# Designing a nanobody against a Rhodospirillales UPF0102 protein

The starting design is a nanobody whose three binding loops, CDR1 to CDR3, rest against a helical patch and a neighbouring strand and loop of the target, the UPF0102 protein SAMN05421779_104404 from Rhodospirillales. Every structure and outcome here is a model's prediction rather than a laboratory finding.

Target sequence: MIETPPTADSKGRRAENVAALTLRFLGWQIEARRFTSGRGSGAGEVDLVARKGPVLAFIEVKARPTTTEALEAVTADQRQRIARAAEGWIAKHPSDAQAQIRFDVIAVPASGRPLHLADAWRPEPEDSAKPRERWRGFAQNT

Starting design: QVQLQESGGGLVQAGGSLRLSCAASGNLSAFLIVGWYRQAPGKEREFVAAITRSGTAVYADSVKGRFTISRDNAKNTVYLQMNSLKPEDTAVYYCASGSLYYWGQGTQVTVSS

Structure prediction before any mutation:
Amino acid sequence: MIETPPTADSKGRRAENVAALTLRFLGWQIEARRFTSGRGSGAGEVDLVARKGPVLAFIEVKARPTTTEALEAVTADQRQRIARAAEGWIAKHPSDAQAQIRFDVIAVPASGRPLHLADAWRPEPEDSAKPRERWRGFAQNT
Amino acid sequence: QVQLQESGGGLVQAGGSLRLSCAASGNLSAFLIVGWYRQAPGKEREFVAAITRSGTAVYADSVKGRFTISRDNAKNTVYLQMNSLKPEDTAVYYCASGSLYYWGQGTQVTVSS
């Protein structure tokens, strides 16, 4: 049997493995990998679901050299699928509705260490003209 | 310009009912998850209920079967119907986004015995 060359999917799995190891080293608990919910055009999917303290992060991993490039690679369609995955997660794990839900991106360059862009995007429209207010409590811990 | 504002709190006798409202100033469909939390004096905030954009509802065990969360997209509002109220339900009730970045001001619910 002749070996086939690496595919784009195998490169993505390699990047995901590197990201997961990096997160564990930094104290994150990986709750799930390649989590999916629903079916067809309504399906949700996300590379990693991870927890650290009060934060529950839905994390997309991109094999890109910078966080800017990785964020740009997360398309609007992909953001919708990740949001649906978060909805599906809460339906299965109701106690997690009280966590601080966050959407992150990890860039995994060909060489060098992964770069974690925390709070990379939000599904709600931003209003830069108004002061931000945060819930005090769990979200203030470092 | 995203704001959440609670209303509908008040004083009610044990066994009674109350309906809380959470009005979104922007488009409610921009909120992936809207939840209700409550805080009694001297206690930590606790989760009460949440509803997703697709309509999936989740509840804390302490309120399951008594409280119902719903959303009305036409009115841009999330509701919490509270039935069979008990004195231990007395708290300030907050409406918040799932990121906990957007919070309302809170509405007082007092259940007398």

Numbering runs sequentially along each chain, not by an antibody scheme. In CDR1, Leu32 lies against the target's Ala83, Glu87, Phe103 and Pro123. In CDR2, Arg53 and Ser54 engage target Glu87, while Thr56 and Val58 cover target Ala91, Pro94 and Ala97. In CDR3, Gly98 makes a backbone hydrogen bond with target Ile101. The framework also reaches Trp135 in the target's tail.

Each round alters the working design, the best so far. All substitutions are in the binder.

## Round 1

Q: What do Ser99Arg and Tyr102Arg do in CDR3?

A: The model rates the variant less likely to bind, and the starting design stays. Ser99 only grazed the target, while Tyr102 lay against target Glu124. Arginine might seem a good partner for that acid, but no reliable pose emerges to explain the result.

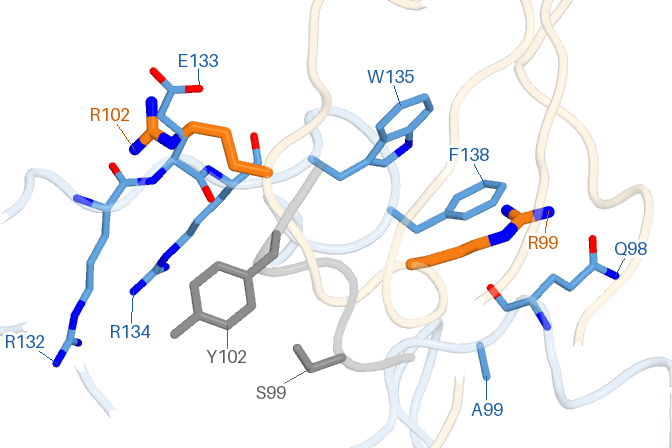
Ser99Arg and Tyr102Arg overlaid on the earlier pose near target Gln98, Arg134 and Trp135, with old side chains gray, new ones orange and target residues blue. Only one of the repeated predictions is pictured each time, with dashes for its possible hydrogen bonds; the text counts only contacts that most of the models share.

## Round 2

Q: How do Leu100Gln and Tyr101Arg fare in CDR3?

A: Binding becomes far more likely, by the model, and both enter the working design. Leu100 leaned on target Trp135; the glutamine instead hydrogen-bonds to the backbone of target Gln98 and meets the target's own Gln100. Arg101 keeps the tyrosine's contact with target Arg122, despite their like charges. The framework lets go of Trp135, and binder Thr52 gains target Ile90. Gripping the folded body may serve better than holding the tail.

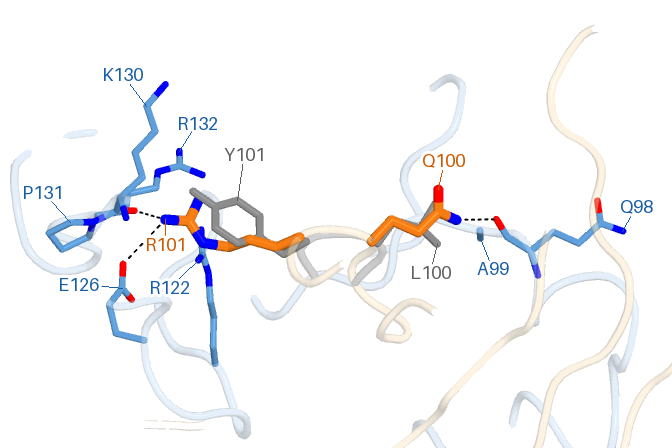
Tyr101Arg and Leu100Gln beside target Gln98, Ala99 and Arg122.

## Round 3

Q: What follows from Leu32Arg in CDR1 with Ser99Gly in CDR3?

A: The pair is predicted to be far less likely to bind and is dropped. The model cannot place it with confidence. Leu32 occupied a largely nonpolar site by target Ala83 and Phe103, plausibly a poor home for a charge. Ser99 made little contact, but glycine could loosen its loop.

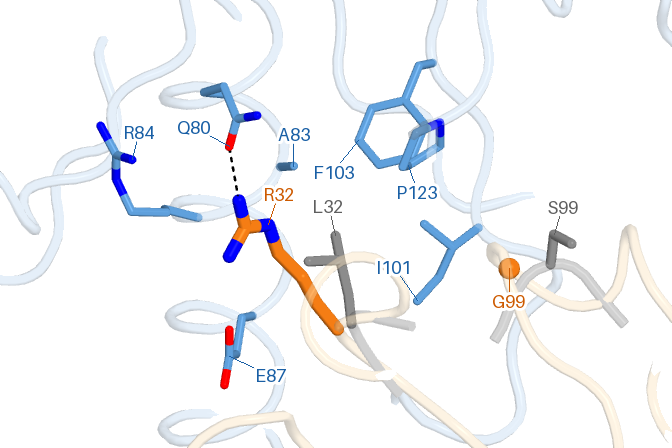
Leu32Arg and Ser99Gly with target Ala83, Glu87, Ile101 and Phe103.

## Round 4

Q: What happens with Ile33Leu in CDR1 and Thr56Ile in CDR2?

A: This variant is more likely to bind, by the model, and becomes the working design. Residue 33 moves its contact from target Ile90 to Ala97. Residue 56 stays on target Ala91, trading a hydroxyl for hydrocarbon that may suit this nonpolar surface. Either could account for the gain.

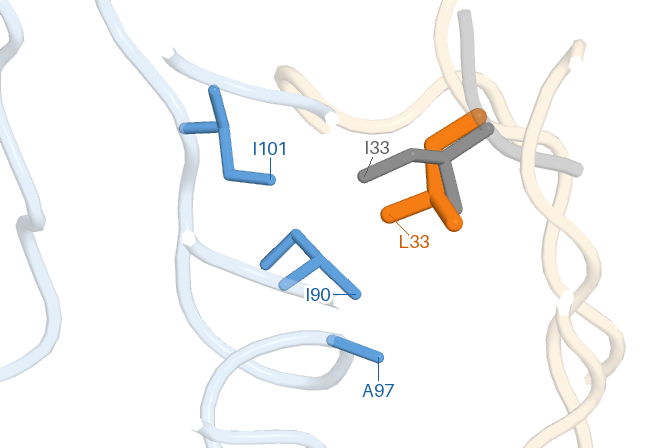
Ile33Leu among target Ile90, Ala97 and Ile101.

## Round 5

Q: How does the model judge Ser54Tyr in CDR2 with Gly98Leu in CDR3?

A: It finds binding far less likely, so neither is kept. Both original residues made backbone hydrogen bonds, Ser54 to target Glu87 and Gly98 to target Ile101. Bulkier side chains may obstruct such close approaches, though the variant has no dependable pose to confirm this.

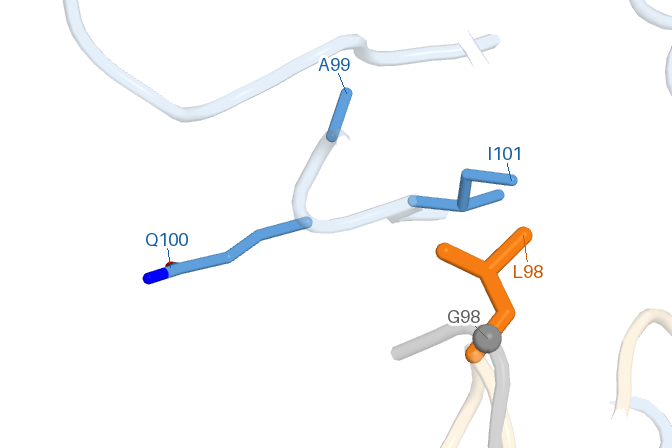
Gly98Leu overlaid on the earlier pose by target Ala99, Gln100 and Ile101.

## Round 6

Q: What comes of Ala30Ile and Leu32His in CDR1?

A: The modelled likelihood of binding falls sharply, and the working design stands. Ile30 touches target Pro125 as alanine did, although binder Val2 loses that contact. His32 gains a hydrogen bond to target Glu87 and reaches Pro123, but leaves Ala86. A polar ring may fit this site less well than leucine.

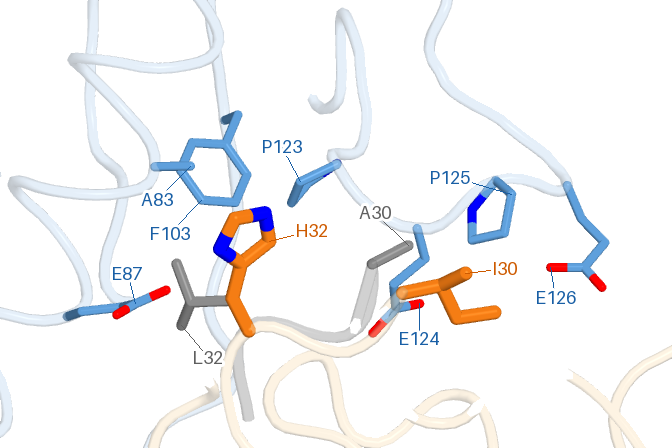
Leu32His and Ala30Ile near target Ala83, Glu87, Pro123 and Pro125.

## Round 7

Q: What about Ile56Leu in CDR2 with Gly98Arg and Arg101Tyr in CDR3?

A: Together they make binding far less likely in the prediction and are discarded. Leu56 still meets target Ala91, but Arg98 loses the backbone bond to target Ile101. Tyr101 hydrogen-bonds to target Gln100 yet gives up the salt bridge that Arg101 makes with target Asp119 in the working design. The binder shifts, and its new polar contacts apparently fail to compensate.

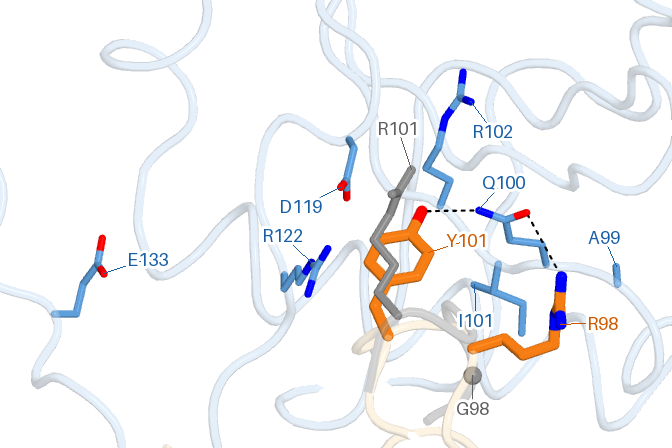
Arg101Tyr and Gly98Arg with target Gln100, Ile101, Asp119 and Arg122.

## Round 8

Q: How do Ser54Ala, Ile56Met and Val58Ile affect CDR2?

A: By the model, the trio is less likely to bind, and it is set aside. Met56 extends from target Ala91 to Pro94, and Ile58 keeps valine's partners. However, Ala54 loses the hydrogen bond to target Glu87, and binder Thr52 leaves target Ile90. Those losses may outweigh the added nonpolar contact.

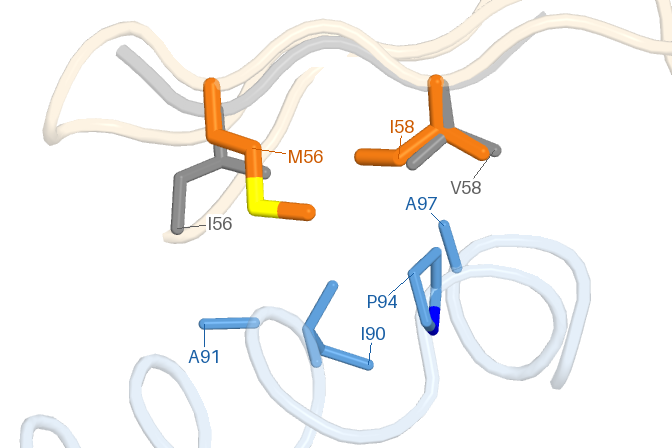
Val58Ile and Ile56Met against target Ile90, Ala91, Pro94 and Ala97.

## Round 9

Q: Where do Ser99Leu, Arg101Asn and Tyr102Arg take CDR3?

A: They leave the design far less likely to bind, the model says, and are not retained. Leu99 settles against target Ile101, but the pose moves and Gly98 loses its backbone bond there. Neither Asn101 nor Arg102 holds a steady contact, so the links to target Asp119, Arg122 and Glu124 made by these positions disappear.

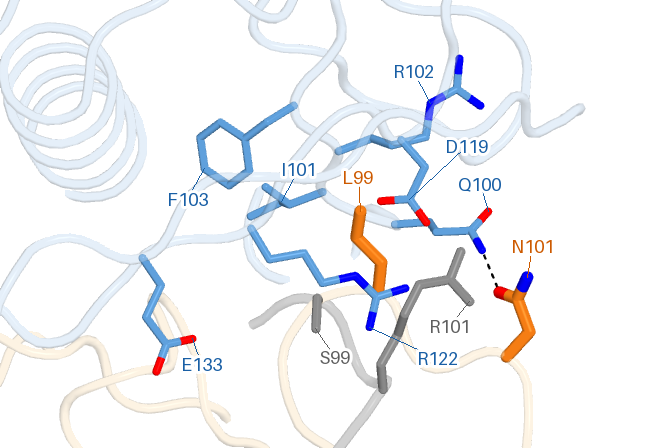
Ser99Leu and Arg101Asn near target Ile101, Asp119 and Arg122.

## Round 10

Q: What is the effect of Ile56Asn in CDR2 and Tyr102His in CDR3?

A: Predicted binding becomes less likely, leaving the working design unchanged. Polar Asn56 only brushes target Ala91, which isoleucine covered. His102 loses both tyrosine's hydrogen bond to target Arg122 and its contact with Glu124, perhaps because it is shorter.

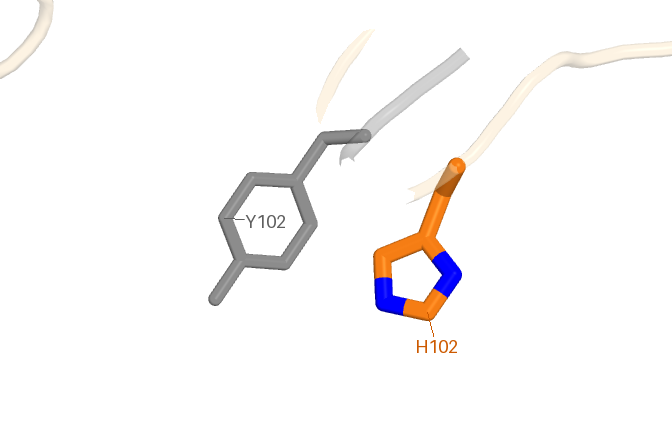
Tyr102His with the old binder overlaid on the new pose and no target residue near enough to draw.

## Round 11

Q: What do Thr52Phe and Val58Tyr bring to CDR2?

A: The model considers this version far less likely to bind, and it goes no further. Phe52 adds contact with target Glu87, and Tyr58 spreads over target Ile90 and Ala91, hydrogen-bonding to the latter's backbone. Meanwhile binder Leu32, Arg53 and Ser54 all lose Glu87. The rings appear to gain surface by displacing their neighbours.

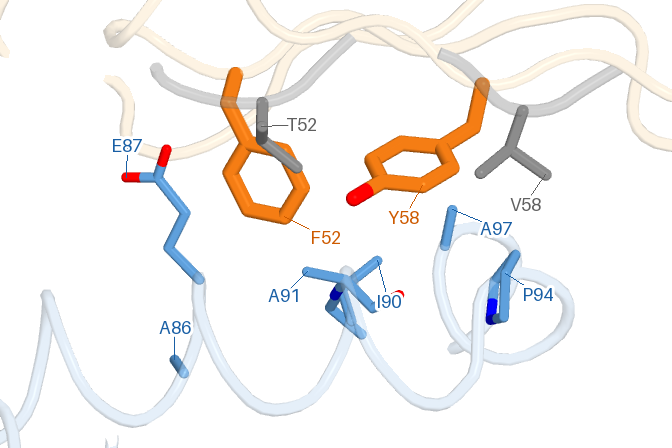
Val58Tyr and Thr52Phe along target Glu87, Ile90, Ala91 and Pro94.

## Round 12

Q: How do Arg53Asn and Ser54Thr in CDR2 fare with Gly98Thr in CDR3?

A: Binding is far less likely by the model's estimate, so all are dropped. The original residues supplied a salt bridge and a hydrogen bond to target Glu87, plus the backbone link to target Ile101. With the variant's placement uncertain, the cause cannot be traced.

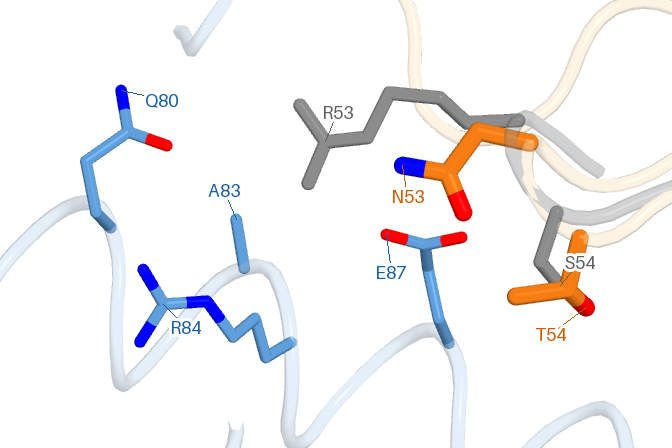
Arg53Asn and Ser54Thr overlaid on the earlier pose by target Ala83, Arg84 and Glu87.

## Round 13

Q: What results from Thr52Pro and Arg53Thr in CDR2?

A: The computed chance of binding drops steeply, and the working design remains. Pro52 leaves target Ile90, and Thr53 has no lasting contact in place of the Glu87 salt bridge. As the binder shifts, Ser54 and Ile56 lose their partners too. Proline's rigid backbone may reshape the loop.

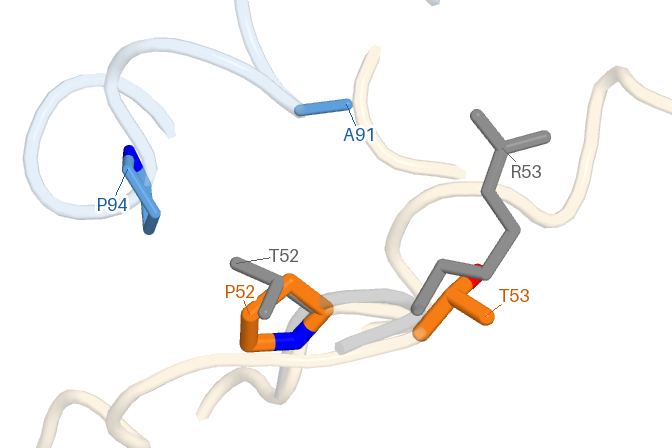
Thr52Pro and Arg53Thr near target Ala91 and Pro94, with the old binder overlaid on the new pose.

## Round 14

Q: What happens when Leu33Thr, Arg53Val and Ser97Ala alter all three loops?

A: The result is far less likely to bind, by the model, and is not kept. Thr33 loses target Ala97, Val53 touches target Glu87 without pairing with its charge, and Ala97 in the binder loses serine's faint contact with target Glu124. The pose shifts, breaking Gly98's backbone bond to target Ile101.

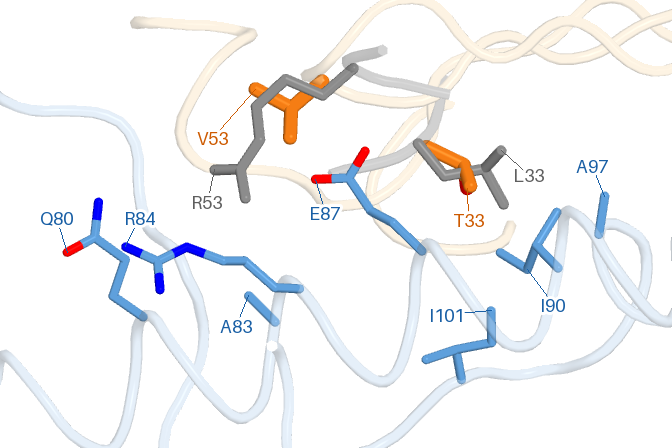
Arg53Val and Leu33Thr with target Glu87, Ile90 and Ala97.

## Round 15

Q: How do Ala30Leu and Val34Ile in CDR1 combine with Arg53Lys in CDR2?

A: The model finds binding more likely, and all three join the working design. Leu30 keeps target Pro125 and adds a backbone hydrogen bond with Glu124, a possible source of the gain. Residue 34 has no steady target contact before or after. Lys53 scarcely reaches target Glu87, which binder Ile56 now touches, so the salt bridge seems dispensable here. A few other contacts lapse, including Tyr102's bond to target Arg122.

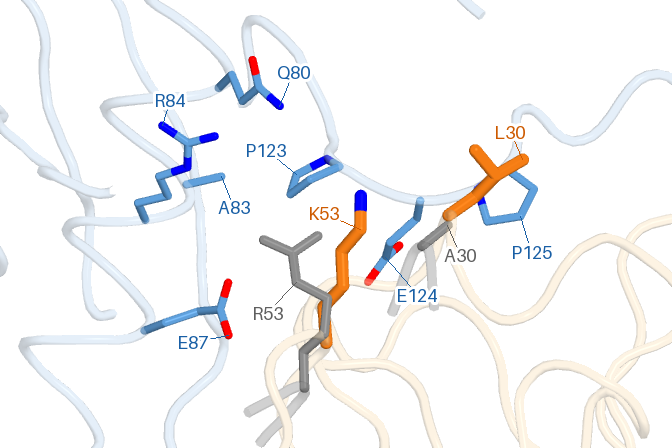
Ala30Leu and Arg53Lys near target Glu87, Glu124 and Pro125.

## Round 16

Q: What do Ser54Asp in CDR2 and Gly98Glu in CDR3 do?

A: They make the design far less likely to bind, as modelled, and are discarded. Ser54 was hydrogen-bonded to target Glu87, and Gly98 to target Ile101 and Glu124. Placing acids beside acids could cause repulsion, though no trustworthy pose is available to check.

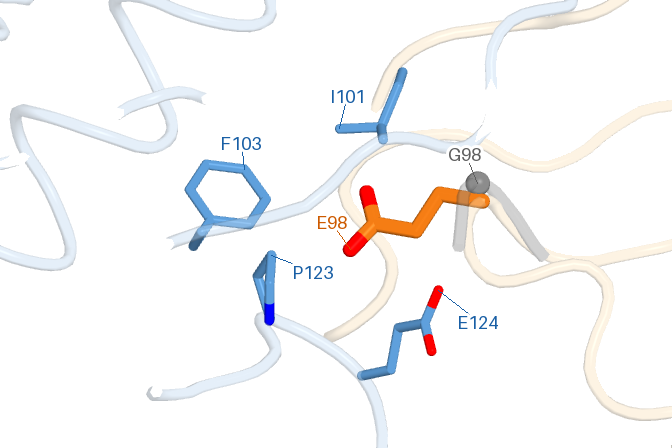
Gly98Glu overlaid on the earlier pose by target Ile101, Phe103 and Glu124.

## Round 17

Q: How does Leu33Met in CDR1 fare with Ser54Tyr in CDR2?

A: By the model, binding is far less likely, and neither carries forward. Met33 retains target Ile90 and Ala97. Tyr54 hydrogen-bonds to target Arg84 but gives up serine's bonds to Glu87. That exchange is the likelier cause, although it is not tested alone.

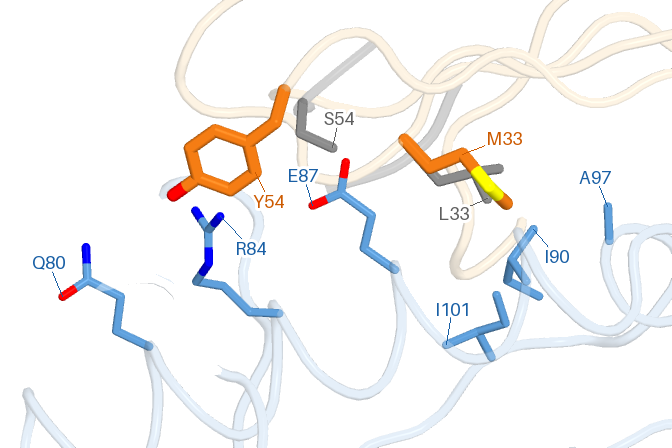
Leu33Met and Ser54Tyr with target Arg84, Glu87, Ile90 and Ala97.

## Round 18

Q: What follows from Asn27Lys in CDR1 and Thr52His in CDR2?

A: This pair is far less likely to bind in the model's view and is dropped. Asn27 had no stable target contact, whereas Thr52 hydrogen-bonded to target Glu87 in the working design. Histidine may be too bulky there, but the model settles on no clear pose.

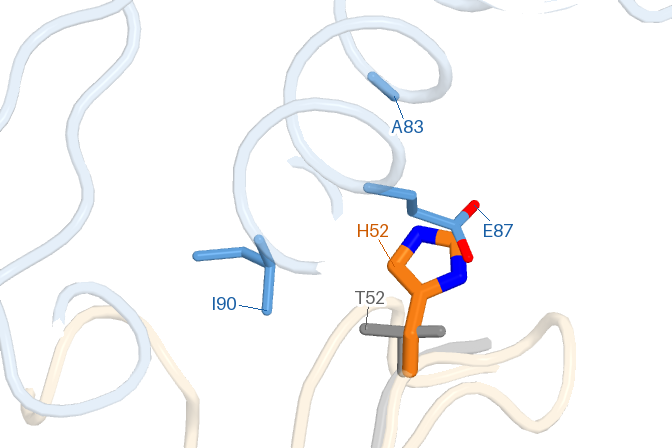
Thr52His overlaid on the earlier pose by target Ala83, Glu87 and Ile90.

## The final design and what the target asks for

The best design comes from round 15 and carries Ala30Leu, Ile33Leu, Val34Ile, Arg53Lys, Thr56Ile, Leu100Gln and Tyr101Arg. The model places it confidently and rates it far more likely to bind than the start.

Final design: QVQLQESGGGLVQAGGSLRLSCAASGNLSLFLLIGWYRQAPGKEREFVAAITKSGIAVYADSVKGRFTISRDNAKNTVYLQMNSLKPEDTAVYYCASGSQRYWGQGTQVTVSS

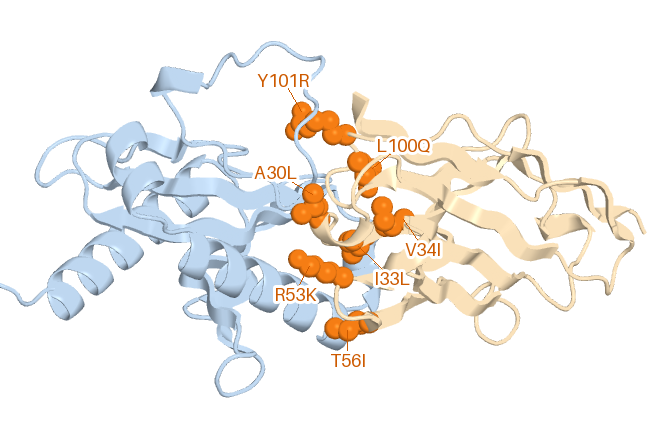
The final complex, with the target pale blue, the binder pale orange and side chains that differ from the start as orange spheres.

Because substitutions always come in groups, advice about single positions is an inference. The predictions favor aliphatic side chains at binder positions 32, 33, 56 and 58, covering the target's helical face from Ala83 to Ala97, and Leu30 against target Pro125. Target Glu87 is best served by the small hydroxyl-bearing Thr52 and Ser54, while position 53 does best with arginine or lysine.

In CDR3, the predictions favor Gly98 for its backbone bond to target Ile101, with Ser97 and Ser99 hydrogen-bonding to target Glu124. Binder Gln100 bonds to the backbone of target Gln98 and Ala99, Arg101 pairs with target Asp119, and Tyr102 lies along target Glu124.

They disfavor any tested side chain at 98, rings at 52 or 54, polar or charged residues at 32, and replacing Tyr102. Extra contact tends not to pay when it costs the hydrogen bonds to target Glu87 or Ile101.